# Design review of a minibinder for a Gloeocapsopsis DUF559 protein

The starting design is a 76-residue minibinder that lays two helices against a DUF559 domain-containing protein from Gloeocapsopsis. All structures here are generated by a model, and all binding effects are predicted by scoring those structures, not measured.

Target sequence: MPALSDTYSTNIQHILSDALTSAGIEHIQNHCLDGYHFNFAFPGHKLIVEVDSNKYSGNLYKKAEQKADDQQRDARLNQLGYQVIRYSNQAVKNSTKGVVLSIQRHLLACQAQKTK

Starting binder: NSSSLSSSERREVLKAQLKQIKARYNKVKAKIKAAKEELKTASKEDKEELEEKLEKLEDRKELLKEIMKLYEEVLQ

Folding the sequences together gives this model.
């Protein structure tokens, strides 16, 4: 099963980055943390956002291995106080504003005590 | 940005951020108004570009409006 091209994945990440910039949300692309590279980080917040490419679609062993690796990575970041949120390529492409609003909600939750 | 800020201080930071977002929203509204005026007298060659610009500005305006609602919910 061939993987999605780097160009396609880069285009999806550019869609999200452009929307975040338009919303005035400061972010870092391709952030290195604890030896891993993540698609998006947010300065001053322990939030990581990943856009999944479904790289191993159609190979059940590789897909299960990727999921286990992701779970291990996420658990390590959770121990460091980070929240990791994943969005599909389809969500970013087809629901860009919804994804940005979801991210903004998480950032606001980190900054504020919820009213009562 | 955790235990070093009081609850009152965090609210003031959020209010300042909301103020900045409102300013950006108002700038986008002004750009939309200007683009609509340009469209009234645009040549055929320029019209398509102006309509694309206007569409992107309207999308940006609506996104900023939704973000302001999120801030207001947190501050209420």
């Amino acid at each position: 099963m061939p993987a999605l091209s780097d160009t396609y994945s880069t285009n999806i990440q550019h869609i999200l980055s452009d929307a975040l910039t338009s919303a005035g949300i400061e972010h870092i692309q391709n952030h290195c943390l604890d030896g891993y590279h993540f698609n998006f980080a947010f300065p001053g917040h322990k939030l990581i956002v990943e856009v999944d490419s479904n790289k191993y679609s159609g190979n059940l062993y590789k897909k299960a291995e990727q999921k286990a690796d992701d779970q291990q990575r996420d658990a390590r970041l959770n121990q460091l106080g980070y929240q990791v949120i994943r969005y599909s390529n389809q969500a970013v492409k087809n629901s860009t504003k919804g994804v940005v609003l979801s991210i903004q909600r998480h950032l606001l939750a980190c900054q504020a005590q919820k009213t009562k | 940005n955790s235990s070093s800020l009081s609850s009152s201080e965090r609210r003031e930071v959020l209010k300042a951020q909301l103020k900045q977002i409102k300013a950006r929203y108002n700038k986008v509204k002004a750009k939309i108004k200007a683009a609509k005026e340009e469209l009234k007298t645009a040549s055929k060659e320029d019209k398509e570009e102006l309509e694309e610009k206007l569409e992107k500005l309207e999308d940006r305006k609506e996104l900023l409006k939704e973000i302001m609602k999120l801030y207001e919910e947190v501050l209420q």

The binder's second helix supplies most of the interface. Its L63, E66, I67, L70, Y71 and V74 follow the target helix running from K97 to L108, while R60, L63, L64 and I67 reach target S22 or A23 on another helix. From the binder's first helix, L14 rests against target Q111 and A112, and Q17 hydrogen-bonds to Q111. Mutations always refer to the binder, and each variant is compared with the parent sequence, the best design up to that point.

1. D59K+R60F+E62R gives a large predicted loss. In the parent, R60 lies against target S22, and D59 and E62 sit at the edge of target K97. The variant has no reliable pose. Turning two acids into bases beside a lysine plausibly causes repulsion, though the phenylalanine at 60 may also contribute.

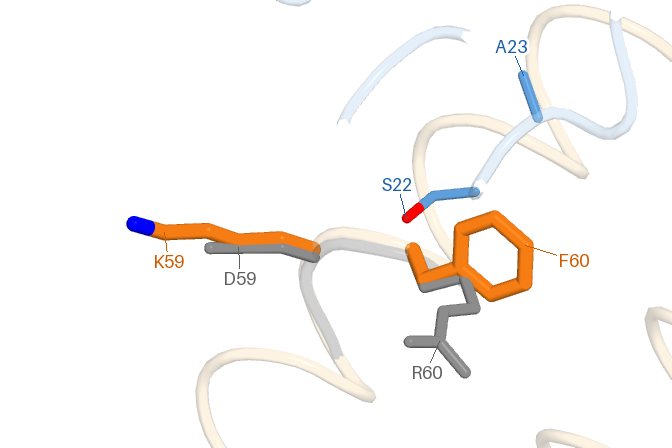
R60F and D59K are overlaid on the parent pose near target S22 and A23, with old side chains gray, new ones orange and target residues blue. Throughout, dashed lines are the polar contacts of just the one model drawn; some don't hold up in repeat predictions, and the text doesn't count them.

2. V28T+L63V is expected to enhance affinity and becomes the parent sequence. Position 28 makes no lasting target contact in either form. L63 reaches target A23, K97, V100 and L101, whereas the shorter valine touches only K97, and binder L70 also loses target Q104. Fewer contacts do not explain a gain, and neither mutation is tested alone.

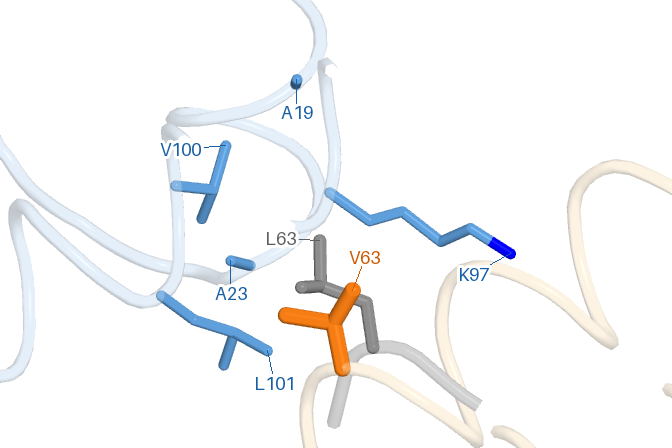
L63V is shown with target A19, A23, K97, V100 and L101.

3. With R10L+V13E, the modelled interface deteriorates sharply. The parent's R10 lies against target K114, and V13 grazes target Q111. No dependable pose emerges for the variant. Leucine lacks arginine's reach and polar tip, and glutamate adds charge at the rim, so either could be responsible.

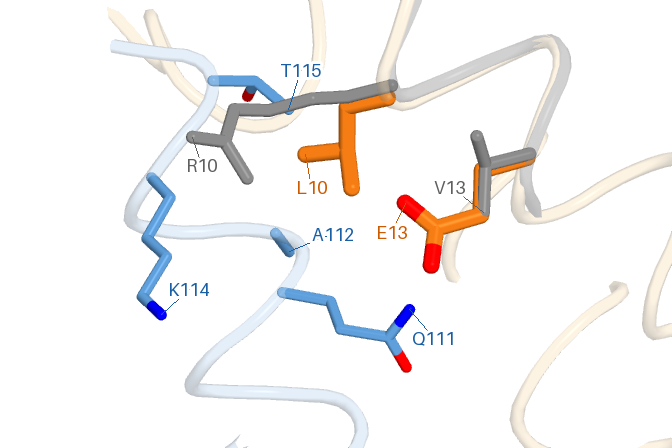
R10L and V13E are overlaid on the parent pose beside target Q111, A112, K114 and T115.

4. L14I+M68I+L70M underperforms in silico. The binder adopts a different pose: position 14 moves from target Q111 to L101, and position 70 leaves target R105 for Y87, G98, V99 and S102. Position 68 stays off the interface. These new contacts reflect the relocation, so they say little about how each side chain suits the original site.

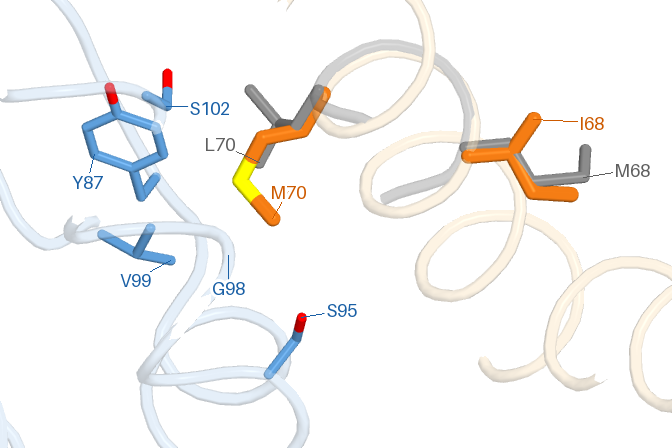
L70M and M68I are shown with target Y87, S95, G98, V99 and S102, with the parent binder overlaid on the variant's pose.

5. V13A+L64F is inferior by the score. Position 13 still only brushes target Q111. The phenylalanine extends the contact at 64 from target A23 to S22, and binder L70 regains target Q104. However, binder R60 loses a hydrogen bond to target S22, and binder E62 a salt bridge to target K97. The larger ring may displace polar interactions worth more than its extra packing.

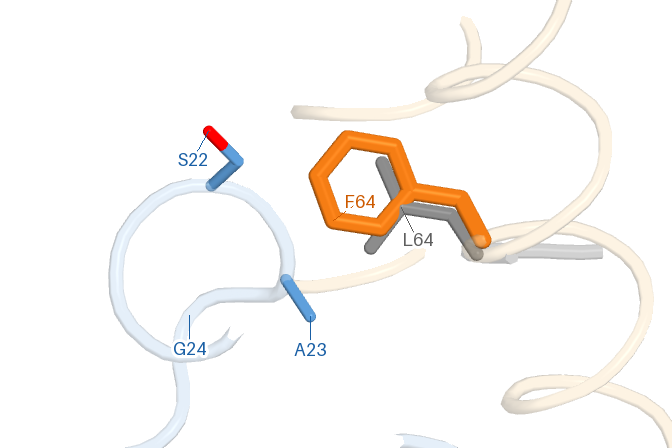
L64F is shown with target S22, A23 and G24.

6. S2Y+Y71K is expected to reduce affinity greatly. Tyrosine gives the previously unengaged loop position 2 contacts with target G44 and Q111, and binder I67 picks up target A23. Meanwhile, the packing of Y71 on target L108 gives way to a lysine that only skims Q104 and L108, and binder L14 and Q17 both lose target Q111. A charged side chain is probably a poor cover for that leucine.

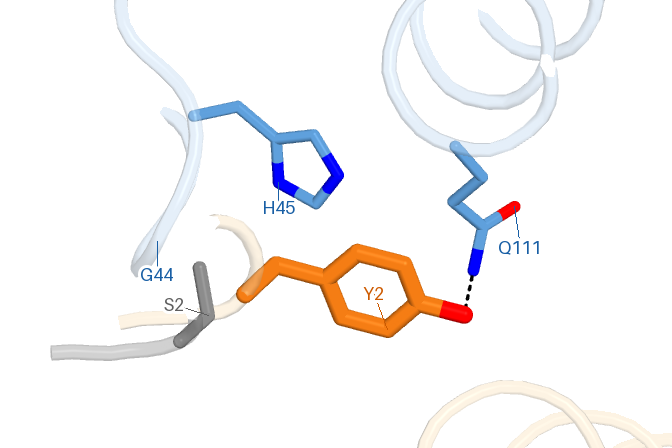
S2Y is shown with target G44, H45 and Q111, with the parent binder overlaid on the variant's pose.

7. L64Y+E66K underperforms by a wide margin in silico. In the parent, L64 meets target A23 and E66 lies along target L101. The model cannot place the variant with confidence. Tyrosine may crowd the site, as phenylalanine might in variant 5, and the lysine adds positive charge to a face already near target K97 and R105.

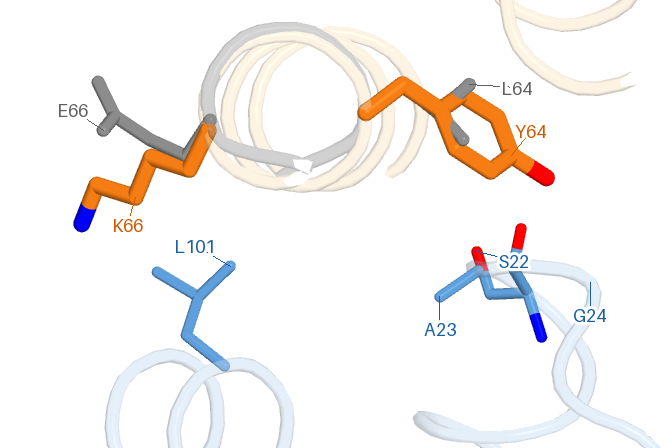
L64Y and E66K are overlaid on the parent pose beside target S22, A23, G24 and L101.

8. S7M+R10F+R24T brings a large predicted loss. All three original residues meet the target: S7 lightly at T115, R10 at K114 and R24 at G24. Removing two long arginines may weaken both ends of the first helix's footprint, but without a trustworthy pose the cause remains open.

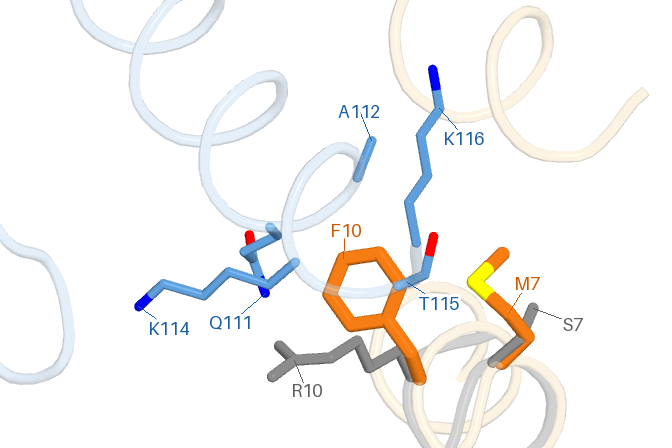
R10F and S7M are overlaid on the parent pose beside target Q111, A112, K114, T115 and K116.

9. S2Y+K31D outperforms the parent in silico, and both mutations carry forward. Where serine makes no steady contact, Y2 lies against target H45 and Q111. Position 31 remains off the interface. Binder R60 gains a hydrogen bond to the backbone of target S22, and binder E62 and L70 add packing on target K97 and Q104 respectively, although binder V74 loses target L108. The tyrosine plausibly extends the interface, which points to Y71K as the likely liability in variant 6.

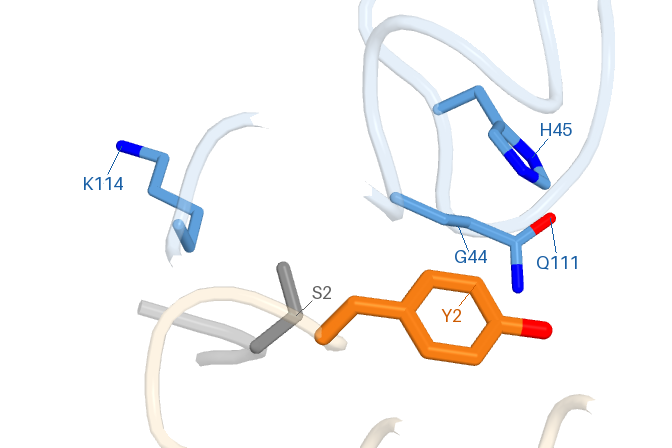
S2Y is shown with target G44, H45, Q111 and K114.

10. With N1S+S7P+L70M, the modelled interface improves, making this the parent sequence. Position 1 stays free of the target. Proline turns a glancing contact with target T115 and K116 into packing on T115, and methionine adds target L101 to the Q104 and R105 that leucine touches. Binder Y2 gains a hydrogen bond to the backbone of target Q111, and binder V74 recovers target L108. Methionine's flexible reach may suit this stretch, though L70M also appears in the unfavorable variant 4, so its value may depend on context.

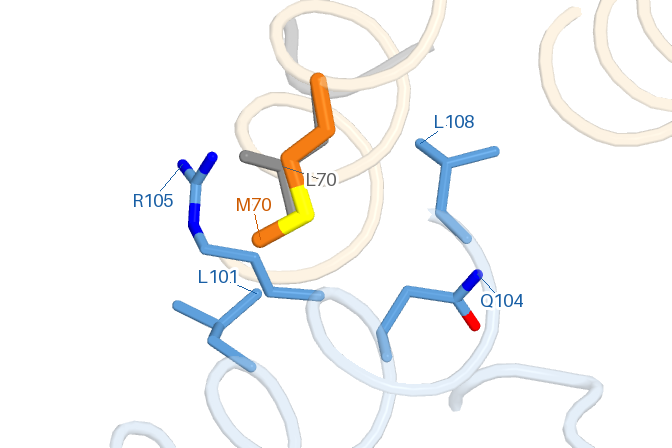
L70M is shown with target L101, Q104, R105 and L108.

11. E52A+Y71F+E72R is far inferior by the score. The pose changes, and position 71 moves from target L108 to G98. Positions 52 and 72 make no steady contact before or after. Losing the tyrosine hydroxyl could matter, but so could the shift toward positive charge from replacing two glutamates.

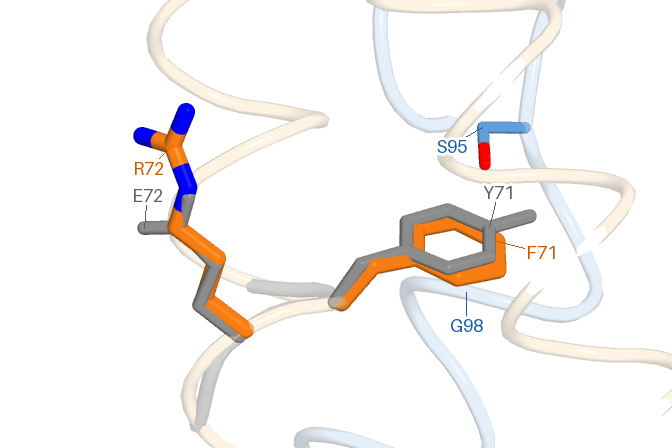
Y71F and E72R are shown with target S95 and G98, with the parent binder overlaid on the variant's pose.

12. P7A+L14I leaves predicted affinity essentially unchanged, and the parent is retained. Position 7 trades target T115 for K114, while position 14 keeps target Q111 and trades T115 for A112. Both side chains remain nonpolar and similar in size, and this end of the interface seems to accommodate such small adjustments.

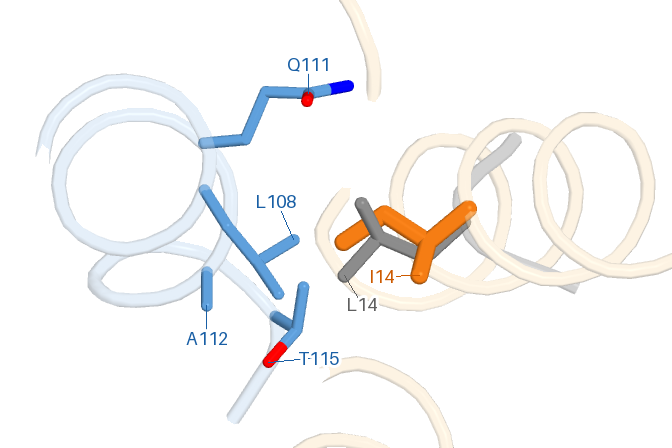
L14I is shown with target L108, Q111, A112 and T115.

13. For E62D+E66V+Y71W, the predicted loss is large. The parent's E62 forms a salt bridge with target K97, E66 lies on target L101, and Y71 covers target L108. No convincing pose is found for the variant. Aspartate may fall short of the lysine, valine is less favorable in a helix, and tryptophan may be too bulky, but these effects cannot be separated.

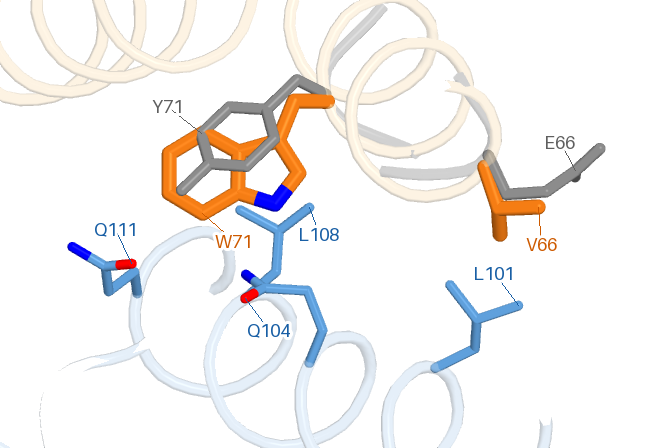
Y71W and E66V are overlaid on the parent pose beside target L101, Q104, L108 and Q111.

14. Y2S+P7Y+D59Y is expected to reduce affinity. Serine gives up Y2's packing and backbone hydrogen bond at target Q111, while Y7 keeps the contact with target T115. Y59 touches target A19, S22 and K97 and hydrogen-bonds to the A19 backbone, but cannot replace D59's salt bridge to K97. Binder R24, R60 and E62 also lose interactions with target G24, S22 and K97 respectively. The new aromatic contacts apparently fail to compensate.

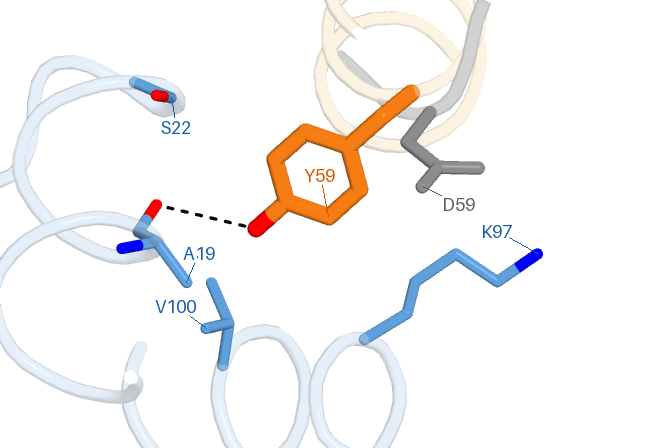
D59Y is shown with target A19, S22, K97 and V100.

15. The modelled interface deteriorates badly with V63P+L64Y. The parent's V63 and L64 meet target K97 and A23 respectively, and the variant's placement is unresolved. Proline in mid-helix removes a backbone hydrogen bond and probably distorts the main binding helix, unlike P7 near the start of the first helix. Tyrosine again adds bulk at 64.

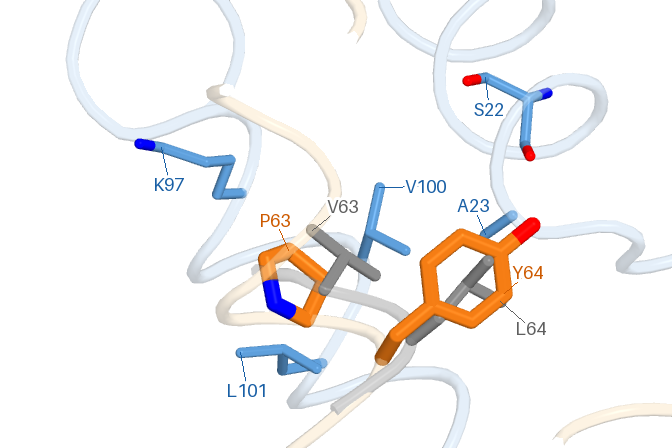
V63P and L64Y are overlaid on the parent pose beside target S22, A23, K97, V100 and L101.

16. R10K+I67M+M70V falls far behind the parent in silico. In the parent, R10 packs against target K114 despite their like charges, I67 meets target Q104, and M70 spans target L101, Q104 and R105. The variant yields no reliable pose. Valine probably cannot cover that span, though the other two mutations may share the blame.

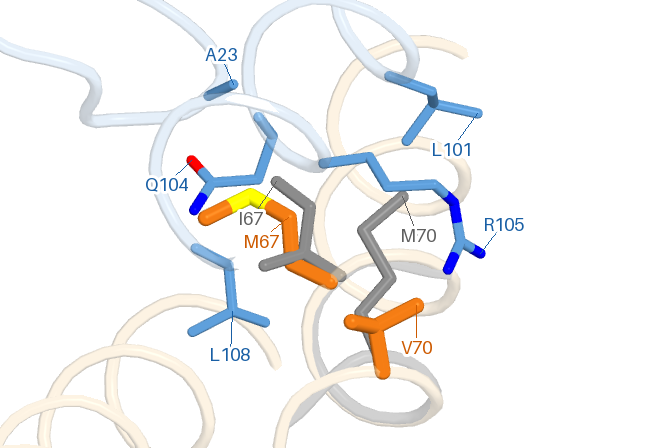
I67M and M70V are overlaid on the parent pose beside target A23, L101, Q104, R105 and L108.

The best design overall is variant 10, which carries N1S+S2Y+S7P+V28T+K31D+L63V+L70M. Its modelled interface is confident, and it is far superior to the starting design by the score.

Final binder: SYSSLSPSERREVLKAQLKQIKARYNKTKADIKAAKEELKTASKEDKEELEEKLEKLEDRKEVLKEIMKMYEEVLQ

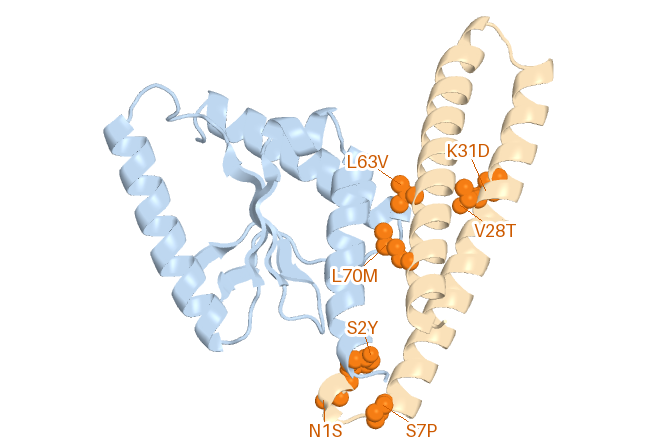
The final complex is shown with the target pale blue, the binder pale orange and side chains that differ from the start as orange spheres.

The predictions favor a binder that covers the target helix from L101 to A112 with mostly nonpolar side chains: I67 on Q104, a long, flexible M70 across L101, Q104 and R105, and Y71 and V74 on L108. Beside these, binder E66 lies along target L101. They favor acids at binder 59 and 62 to pair with target K97, with modest aliphatic residues at 63 and 64. Binder R24 and R60 supply hydrogen bonds around target T21 and S22. At the other end, target Q111 is held by binder Y2, Q17 and an aliphatic residue at 14, with R10 alongside target K114.

The predictions disfavor positive charge facing target K97, aromatic bulk at binder 64, proline within the second helix, and the tested replacements of binder R10 and Y71. Every variant combines mutations, so these preferences are inferences from recurring patterns, and no single substitution's effect is isolated.